The nanobody covers a mixed patch on its target, a DUF3846 domain-containing protein from Eubacteriales. Aromatic side chains on β-strands sit among acidic residues, with a helix and several loops around them. All structures and binding outcomes here are computational predictions, and none has been measured.

Target sequence: MMKNENTIKVLKIEPGKMPYEKEMVNDLEGIQAEVEGMFECVYLDNNCIAVVNEEGKLNGMELNRRIGNDIIAGPFFICGDSDDGEFISLTDEQMEVFASEFKDAPVFSGDEPEAQPRMIVTSFNY

Starting nanobody (VHH): QVQLVESGGGLVQAGGSLRLSCAASGSILSVNQVGWYRQAPGKQRELVAAITKGGQILYADSVKGRFTLSRDNAKNTVYLQMNSLKPEDTAVYYCNVRDGESYWGQGTQVTVSS

Predicted starting complex, target first:
Amino acid sequence: MMKNENTIKVLKIEPGKMPYEKEMVNDLEGIQAEVEGMFECVYLDNNCIAVVNEEGKLNGMELNRRIGNDIIAGPFFICGDSDDGEFISLTDEQMEVFASEFKDAPVFSGDEPEAQPRMIVTSFNY
Amino acid sequence: QVQLVESGGGLVQAGGSLRLSCAASGSILSVNQVGWYRQAPGKQRELVAAITKGGQILYADSVKGRFTLSRDNAKNTVYLQMNSLKPEDTAVYYCNVRDGESYWGQGTQVTVSS
């Protein structure tokens, strides 16, 4: 009766490496293990999510891939986004699309504007 | 530009309950992520509970079954109900909202005495 329903099939993307399919545990500890820290969601087209380390650049992680106008540092994964808002497995088609998109691990100099941590503005009272 | 104000912290005996609130000055209905973080003295900040844009709620194992994250979209407020509190839950608790940018509140102290 107990299924592995909290495991999902994702595309794992590590710095300098080709993307690969992986099963992962779909809970906070599993997510944090995959991105090696606390996570942030970057929503993509086609009901997919890139789940990244929320402060990968601040933590000094290796630069990995570009997504949109940003450079992601550290390992990340791509999963599906269900109609109910849950992380779900990628379909085979989605897997192929993103494996092709992220196939080549680019070389970054570290001087790119997008390689710098973003400044966060917060409310602040002493 | 979103301002976040946490409230509901305080001193409570072990086994007790507290309800934290995070009031946002703007809509949080379509933000990418809302989270509760905590930081104890001498420790790194840790994510305690988060809700994604699509509604998935995730908890740290250390609080699972004891803490419940919820939100009231009409009030632009996120709650963290903390039950069965332990001394290990003592920390400053921070609300965080992510919507292309990251916004933090100032924190509310939770102290759990034995």

Numbering runs sequentially along each chain and follows no antibody scheme. Substitutions are always in the binder, and target residues are labelled as such.

In the starting model, CDR1 and CDR2 meet target F39, C41, Y43 and F87, while CDR3 reaches target E40, E54 and R118. The framework also contributes: L47 lies against target L28, M38 and F39, Y37 hydrogen-bonds to target E54, and R45 pairs with target E55.

Round 1 tries K53R in CDR2, which is predicted to improve binding. Like the lysine, the arginine rests against target Y43 and hydrogen-bonds to it through its own backbone. The contacts do not explain the gain, though a flat guanidinium group may suit an aromatic ring better than an amine does. K53R is carried forward.

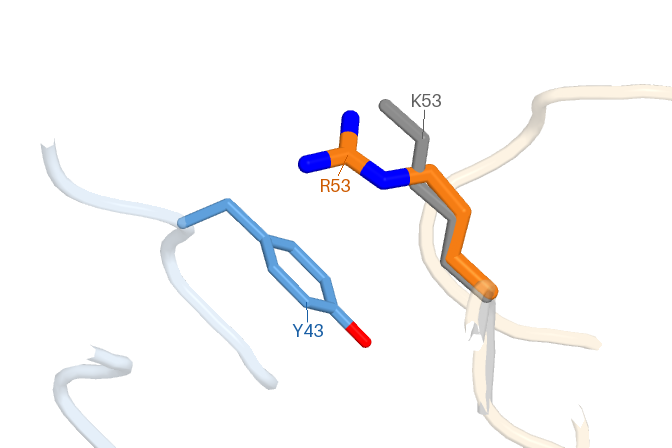
K53R beside target Y43, with the old side chain in gray, the new one in orange and target residues in blue. These views use one predicted model apiece and draw its polar contacts as dashes; the description keeps to bonds found in a majority of the models.

Round 2, Y59F in CDR2, is predicted to be deleterious. Either ring only grazes target L28, but binder N32 loses its packing against target Y43. Removing the hydroxyl may have an indirect effect on how the binder sits. Y59 stays.

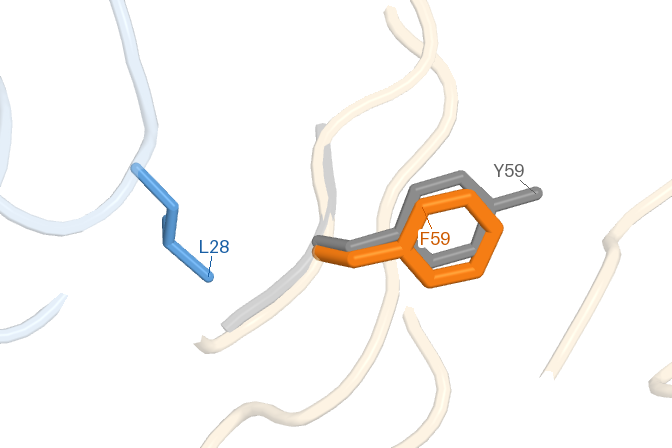
Y59F with target L28.

Round 3 combines R53L+R98L+Y103F and is strongly disfavored by the calculation. No reliable binding mode emerges. Losing the CDR3 salt bridges from R98 to target E40 and E54 is a plausible cause, since leucine cannot compensate those charges. However, the contact with target Y43 and the light touch on target V121 are altered too, so blame cannot be assigned. The set is dropped.

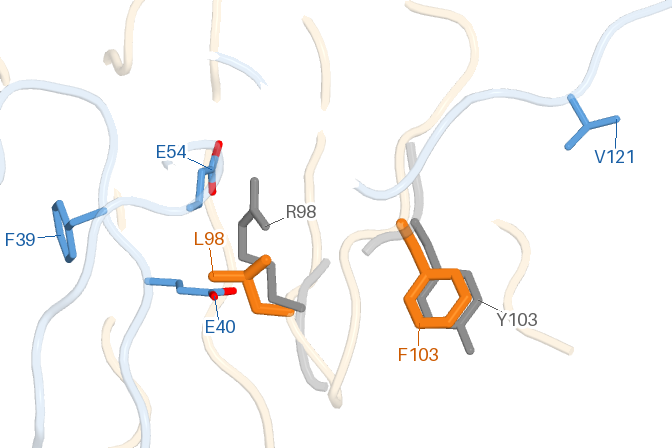
R98L and Y103F with target F39, E40, E54 and V121.

In round 4, S102R in CDR3 is predicted to impair binding. The serine hardly reaches target V121, whereas the arginine forms a salt bridge with target E40 and a hydrogen bond to the backbone of target E54. That looks attractive, but binder R98 already serves those residues, and another cation may add more crowding and desolvation cost than it repays. S102 is retained.

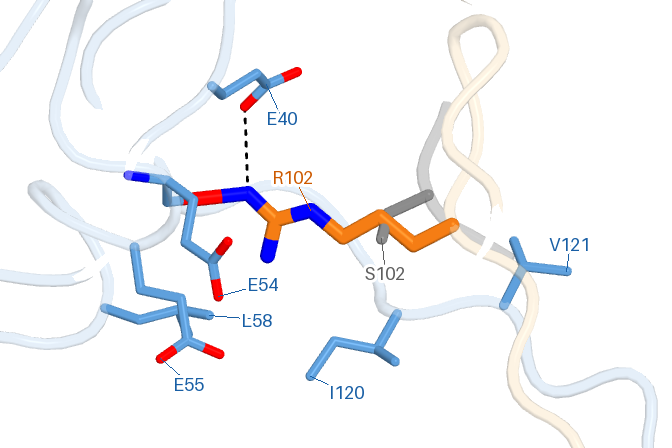
S102R with target residues including E40, E54, E55 and V121.

Round 5 tests T52M in CDR2, and the predicted loss of binding is large. The threonine packs against target F87, while the methionine lies against target F39. Meanwhile, binder Q33 loses its hydrogen bond to the target C41 backbone, Y37 its packing on target E54, and L47 its packing on target F39. The long side chain seems to disturb the wider interface, and it is not kept.

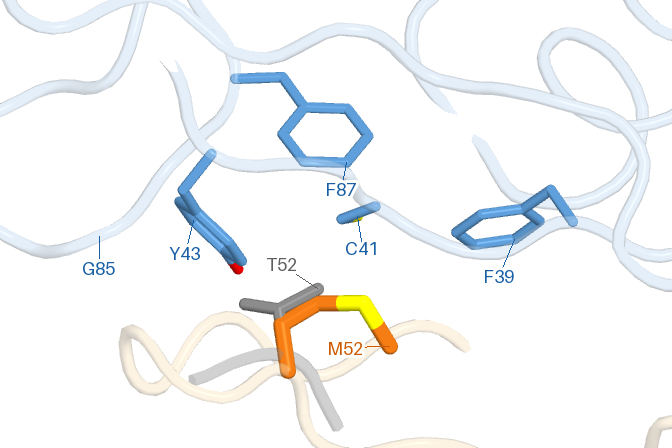
T52M with target F39, C41, Y43, G85 and F87.

Round 6, G54Q in CDR2, is predicted to be highly deleterious. The glycine sits just within reach of target Y43, D84 and G85, and with glutamine the complex cannot be modelled confidently. Space may be tight here, or the loop may need backbone angles that glycine adopts most easily. G54 stays.

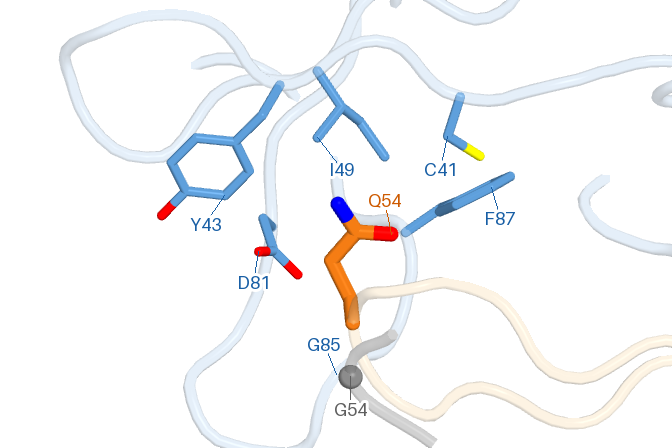
G54Q with target residues including Y43, G85 and F87.

Round 7 introduces T52N, which the calculation heavily disfavors. It yields no dependable pose and is discarded. Asparagine is close to threonine in size, but its polar amide is probably a poor replacement for a compact, partly nonpolar group against target F87.

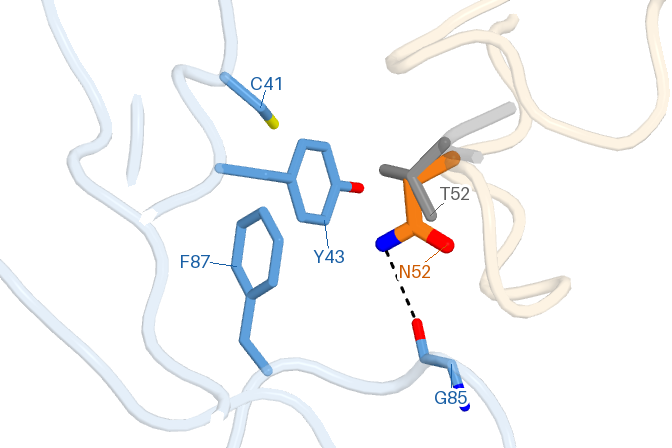
T52N with target C41, Y43, G85 and F87.

In round 8, T52S is predicted to impair binding severely. Serine keeps the hydroxyl and lacks only the methyl group, yet the binder's placement becomes uncertain. This suggests that the methyl matters, for packing against target F87 or for shaping the loop. T52 remains.

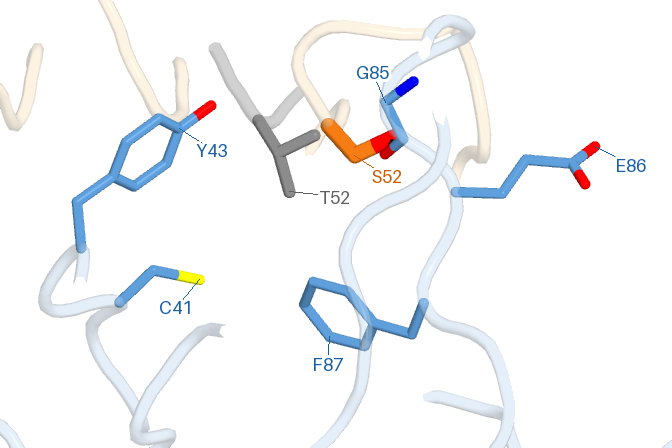
T52S with target C41, Y43, G85, E86 and F87.

Round 9 brings R53Y+G54A+S102Y, with a steep predicted drop in binding. There is no trustworthy complex to inspect. The set replaces the arginine on target Y43, adds a methyl at the neighboring glycine and puts a bulky ring near target V121. Any of these could be responsible, and none is carried forward.

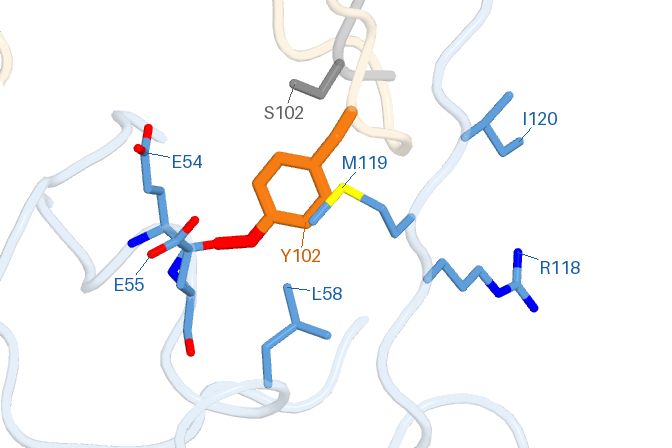
S102Y with target residues including E54, E55, R118 and I120.

Round 10 makes R98K in CDR3 and is predicted to be beneficial. The lysine still packs against target E40 and E54, but keeps a salt bridge only to E54. Binder N32 also loses its packing on target Y43, while Q33 and R53 lose hydrogen bonds to target C41 and Y43, respectively. These losses leave the gain unexplained, although a slimmer cation may fit between the glutamates more easily. The best design so far now carries K53R+R98K.

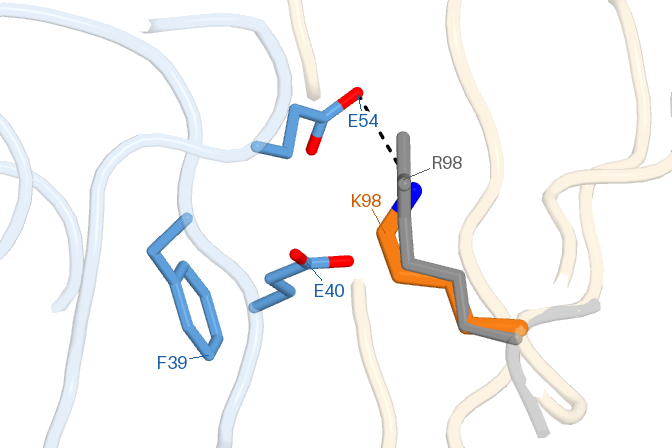
R98K with target F39, E40 and E54.

Round 11, Q33Y+R53I+Y59N, is strongly disfavored by the calculation. No convincing pose is found. In CDR1, Q33 had packed against target F39 and hydrogen-bonded to its backbone, a geometry that tyrosine is unlikely to reproduce. The residues facing target Y43 and L28 change as well, so the cause is unresolved and the set is dropped.

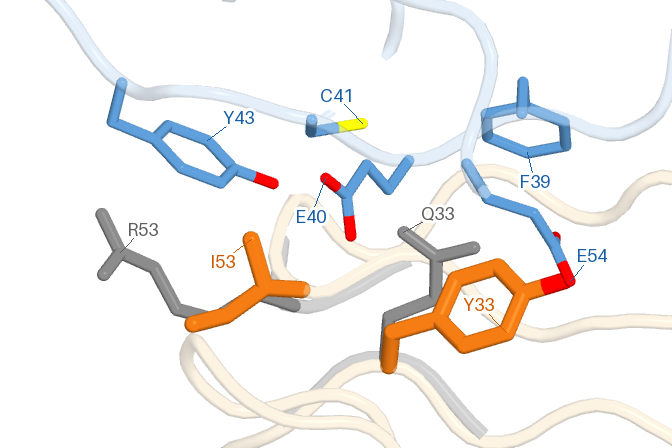
Q33Y and R53I, with the variant laid onto the earlier design's pose, near target F39, E40, C41, Y43 and E54.

In round 12, Y103D in CDR3 is predicted to weaken binding. The tyrosine brushes target V121, and the aspartate makes no lasting contact. The result comes despite binder N32 and Q33 gaining hydrogen bonds to the target C41 backbone and N32 regaining target Y43. Extra negative charge may be unwelcome near this acidic surface, or the ring may support CDR3. Y103 stays.

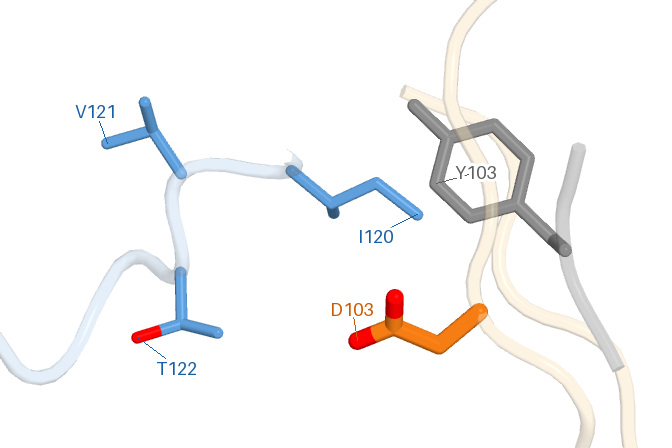
Y103D with target I120, V121 and T122.

Round 13 changes CDR2 with T52P+R53S+G54S and is predicted to be deleterious. Proline packs against target C41 and F87, S53 keeps only a slight touch on target Y43, and S54 skims target D84 and G85. Binder Q33, A50 and Q56 gain contacts with target C41, F39 and G85, respectively. The pose survives, perhaps because proline is also compact and nonpolar enough for target F87. Reduced packing on target Y43 could explain the decline, but no substitution is isolated and none is kept.

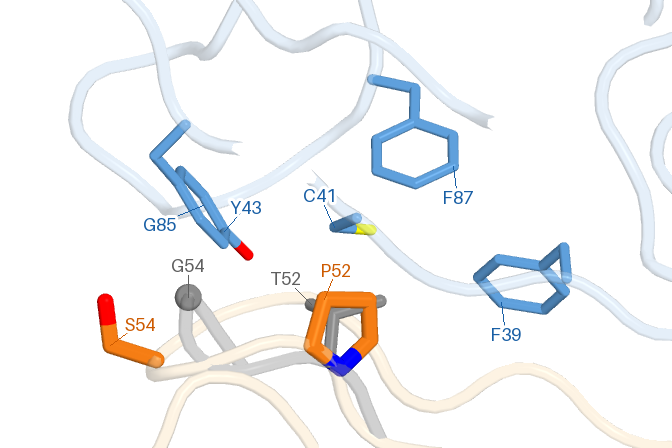
T52P and G54S with target F39, C41, Y43, G85 and F87.

Round 14, N32S in CDR1, is predicted to be neutral. The asparagine has no stable contact in the best design so far, while the serine packs against target Y43. Hydrogen bonds from binder Q33 to target C41 and from R53 to target Y43 return without a clear benefit, so N32 is retained.

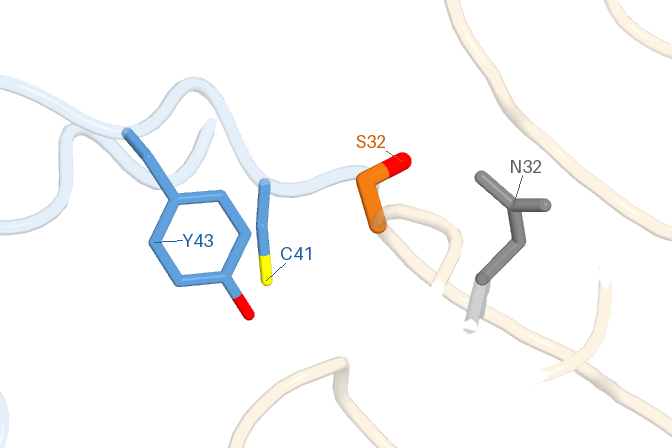
N32S with target C41 and Y43.

Round 15 tries Q33V, which is predicted to impair binding greatly. The model no longer settles on a credible complex. Valine is shorter and has no amide to bond with the target F39 backbone, which suggests that this interaction helps anchor the binder. Q33 stays.

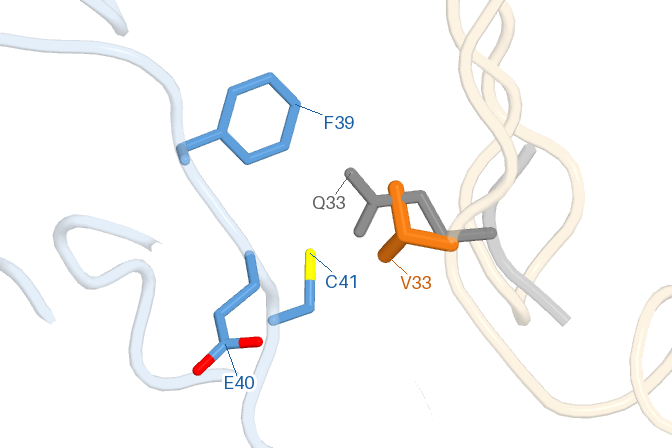
Q33V with target F39, E40 and C41.

Round 16 combines Q56G+G100T+E101L and is favored by the calculation. In CDR2, Q56 had packed against target E86 and F87 and hydrogen-bonded to the F87 backbone. Glycine trades this for a main-chain hydrogen bond with target D84. In CDR3, G100 and E101 by now only graze target R118; T100 makes no persistent contact, and L101 remains marginal. Binder N32 gains packing and a backbone hydrogen bond with target Y43, and Q33 regains the target C41 backbone. A closer CDR2 fit or the removal of a negative charge could help, but the credit belongs to the set, and all three are kept.

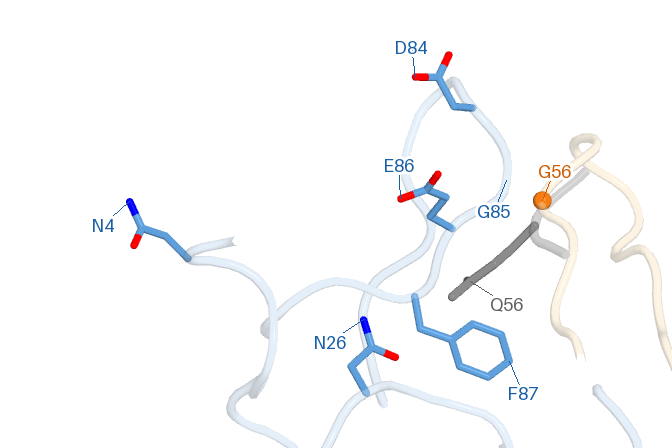
Q56G with target residues including D84, G85, E86 and F87.

The best design overall carries K53R+Q56G+R98K+G100T+E101L. It is predicted to bind far better than the start, with a confidently modelled interface.

Final nanobody: QVQLVESGGGLVQAGGSLRLSCAASGSILSVNQVGWYRQAPGKQRELVAAITRGGGILYADSVKGRFTLSRDNAKNTVYLQMNSLKPEDTAVYYCNVKDTLSYWGQGTQVTVSS

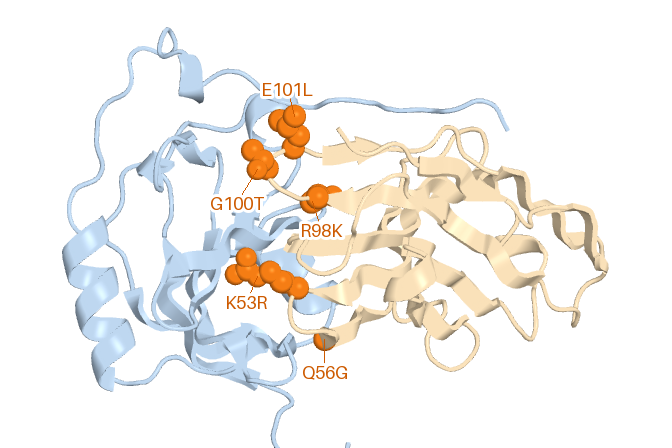
The whole final complex, with the target in pale blue, the binder in pale orange and side chains that differ from the start as orange spheres.

For this target, the predictions favor glutamine at binder position 33 to hydrogen-bond to the backbone of target F39 and C41, threonine at 52 against target F87, arginine at 53 on target Y43, and glycine at 54. At 98 they favor a cation beside target E40 and E54, with lysine ahead of arginine. G56, T100 and L101 are supported only as a group, while position 32 accepts asparagine or serine. Binder Y37, R45, L47 and L58 supply further polar and hydrophobic contacts, though they are never varied.

The calculations argue against a longer, smaller or more polar replacement for binder T52, glutamine at 54, valine at 33, another cation at 102, and replacing the tyrosines with phenylalanine at 59 or aspartate at 103. An added salt bridge or hydrogen bond does not by itself mean better predicted binding on this surface.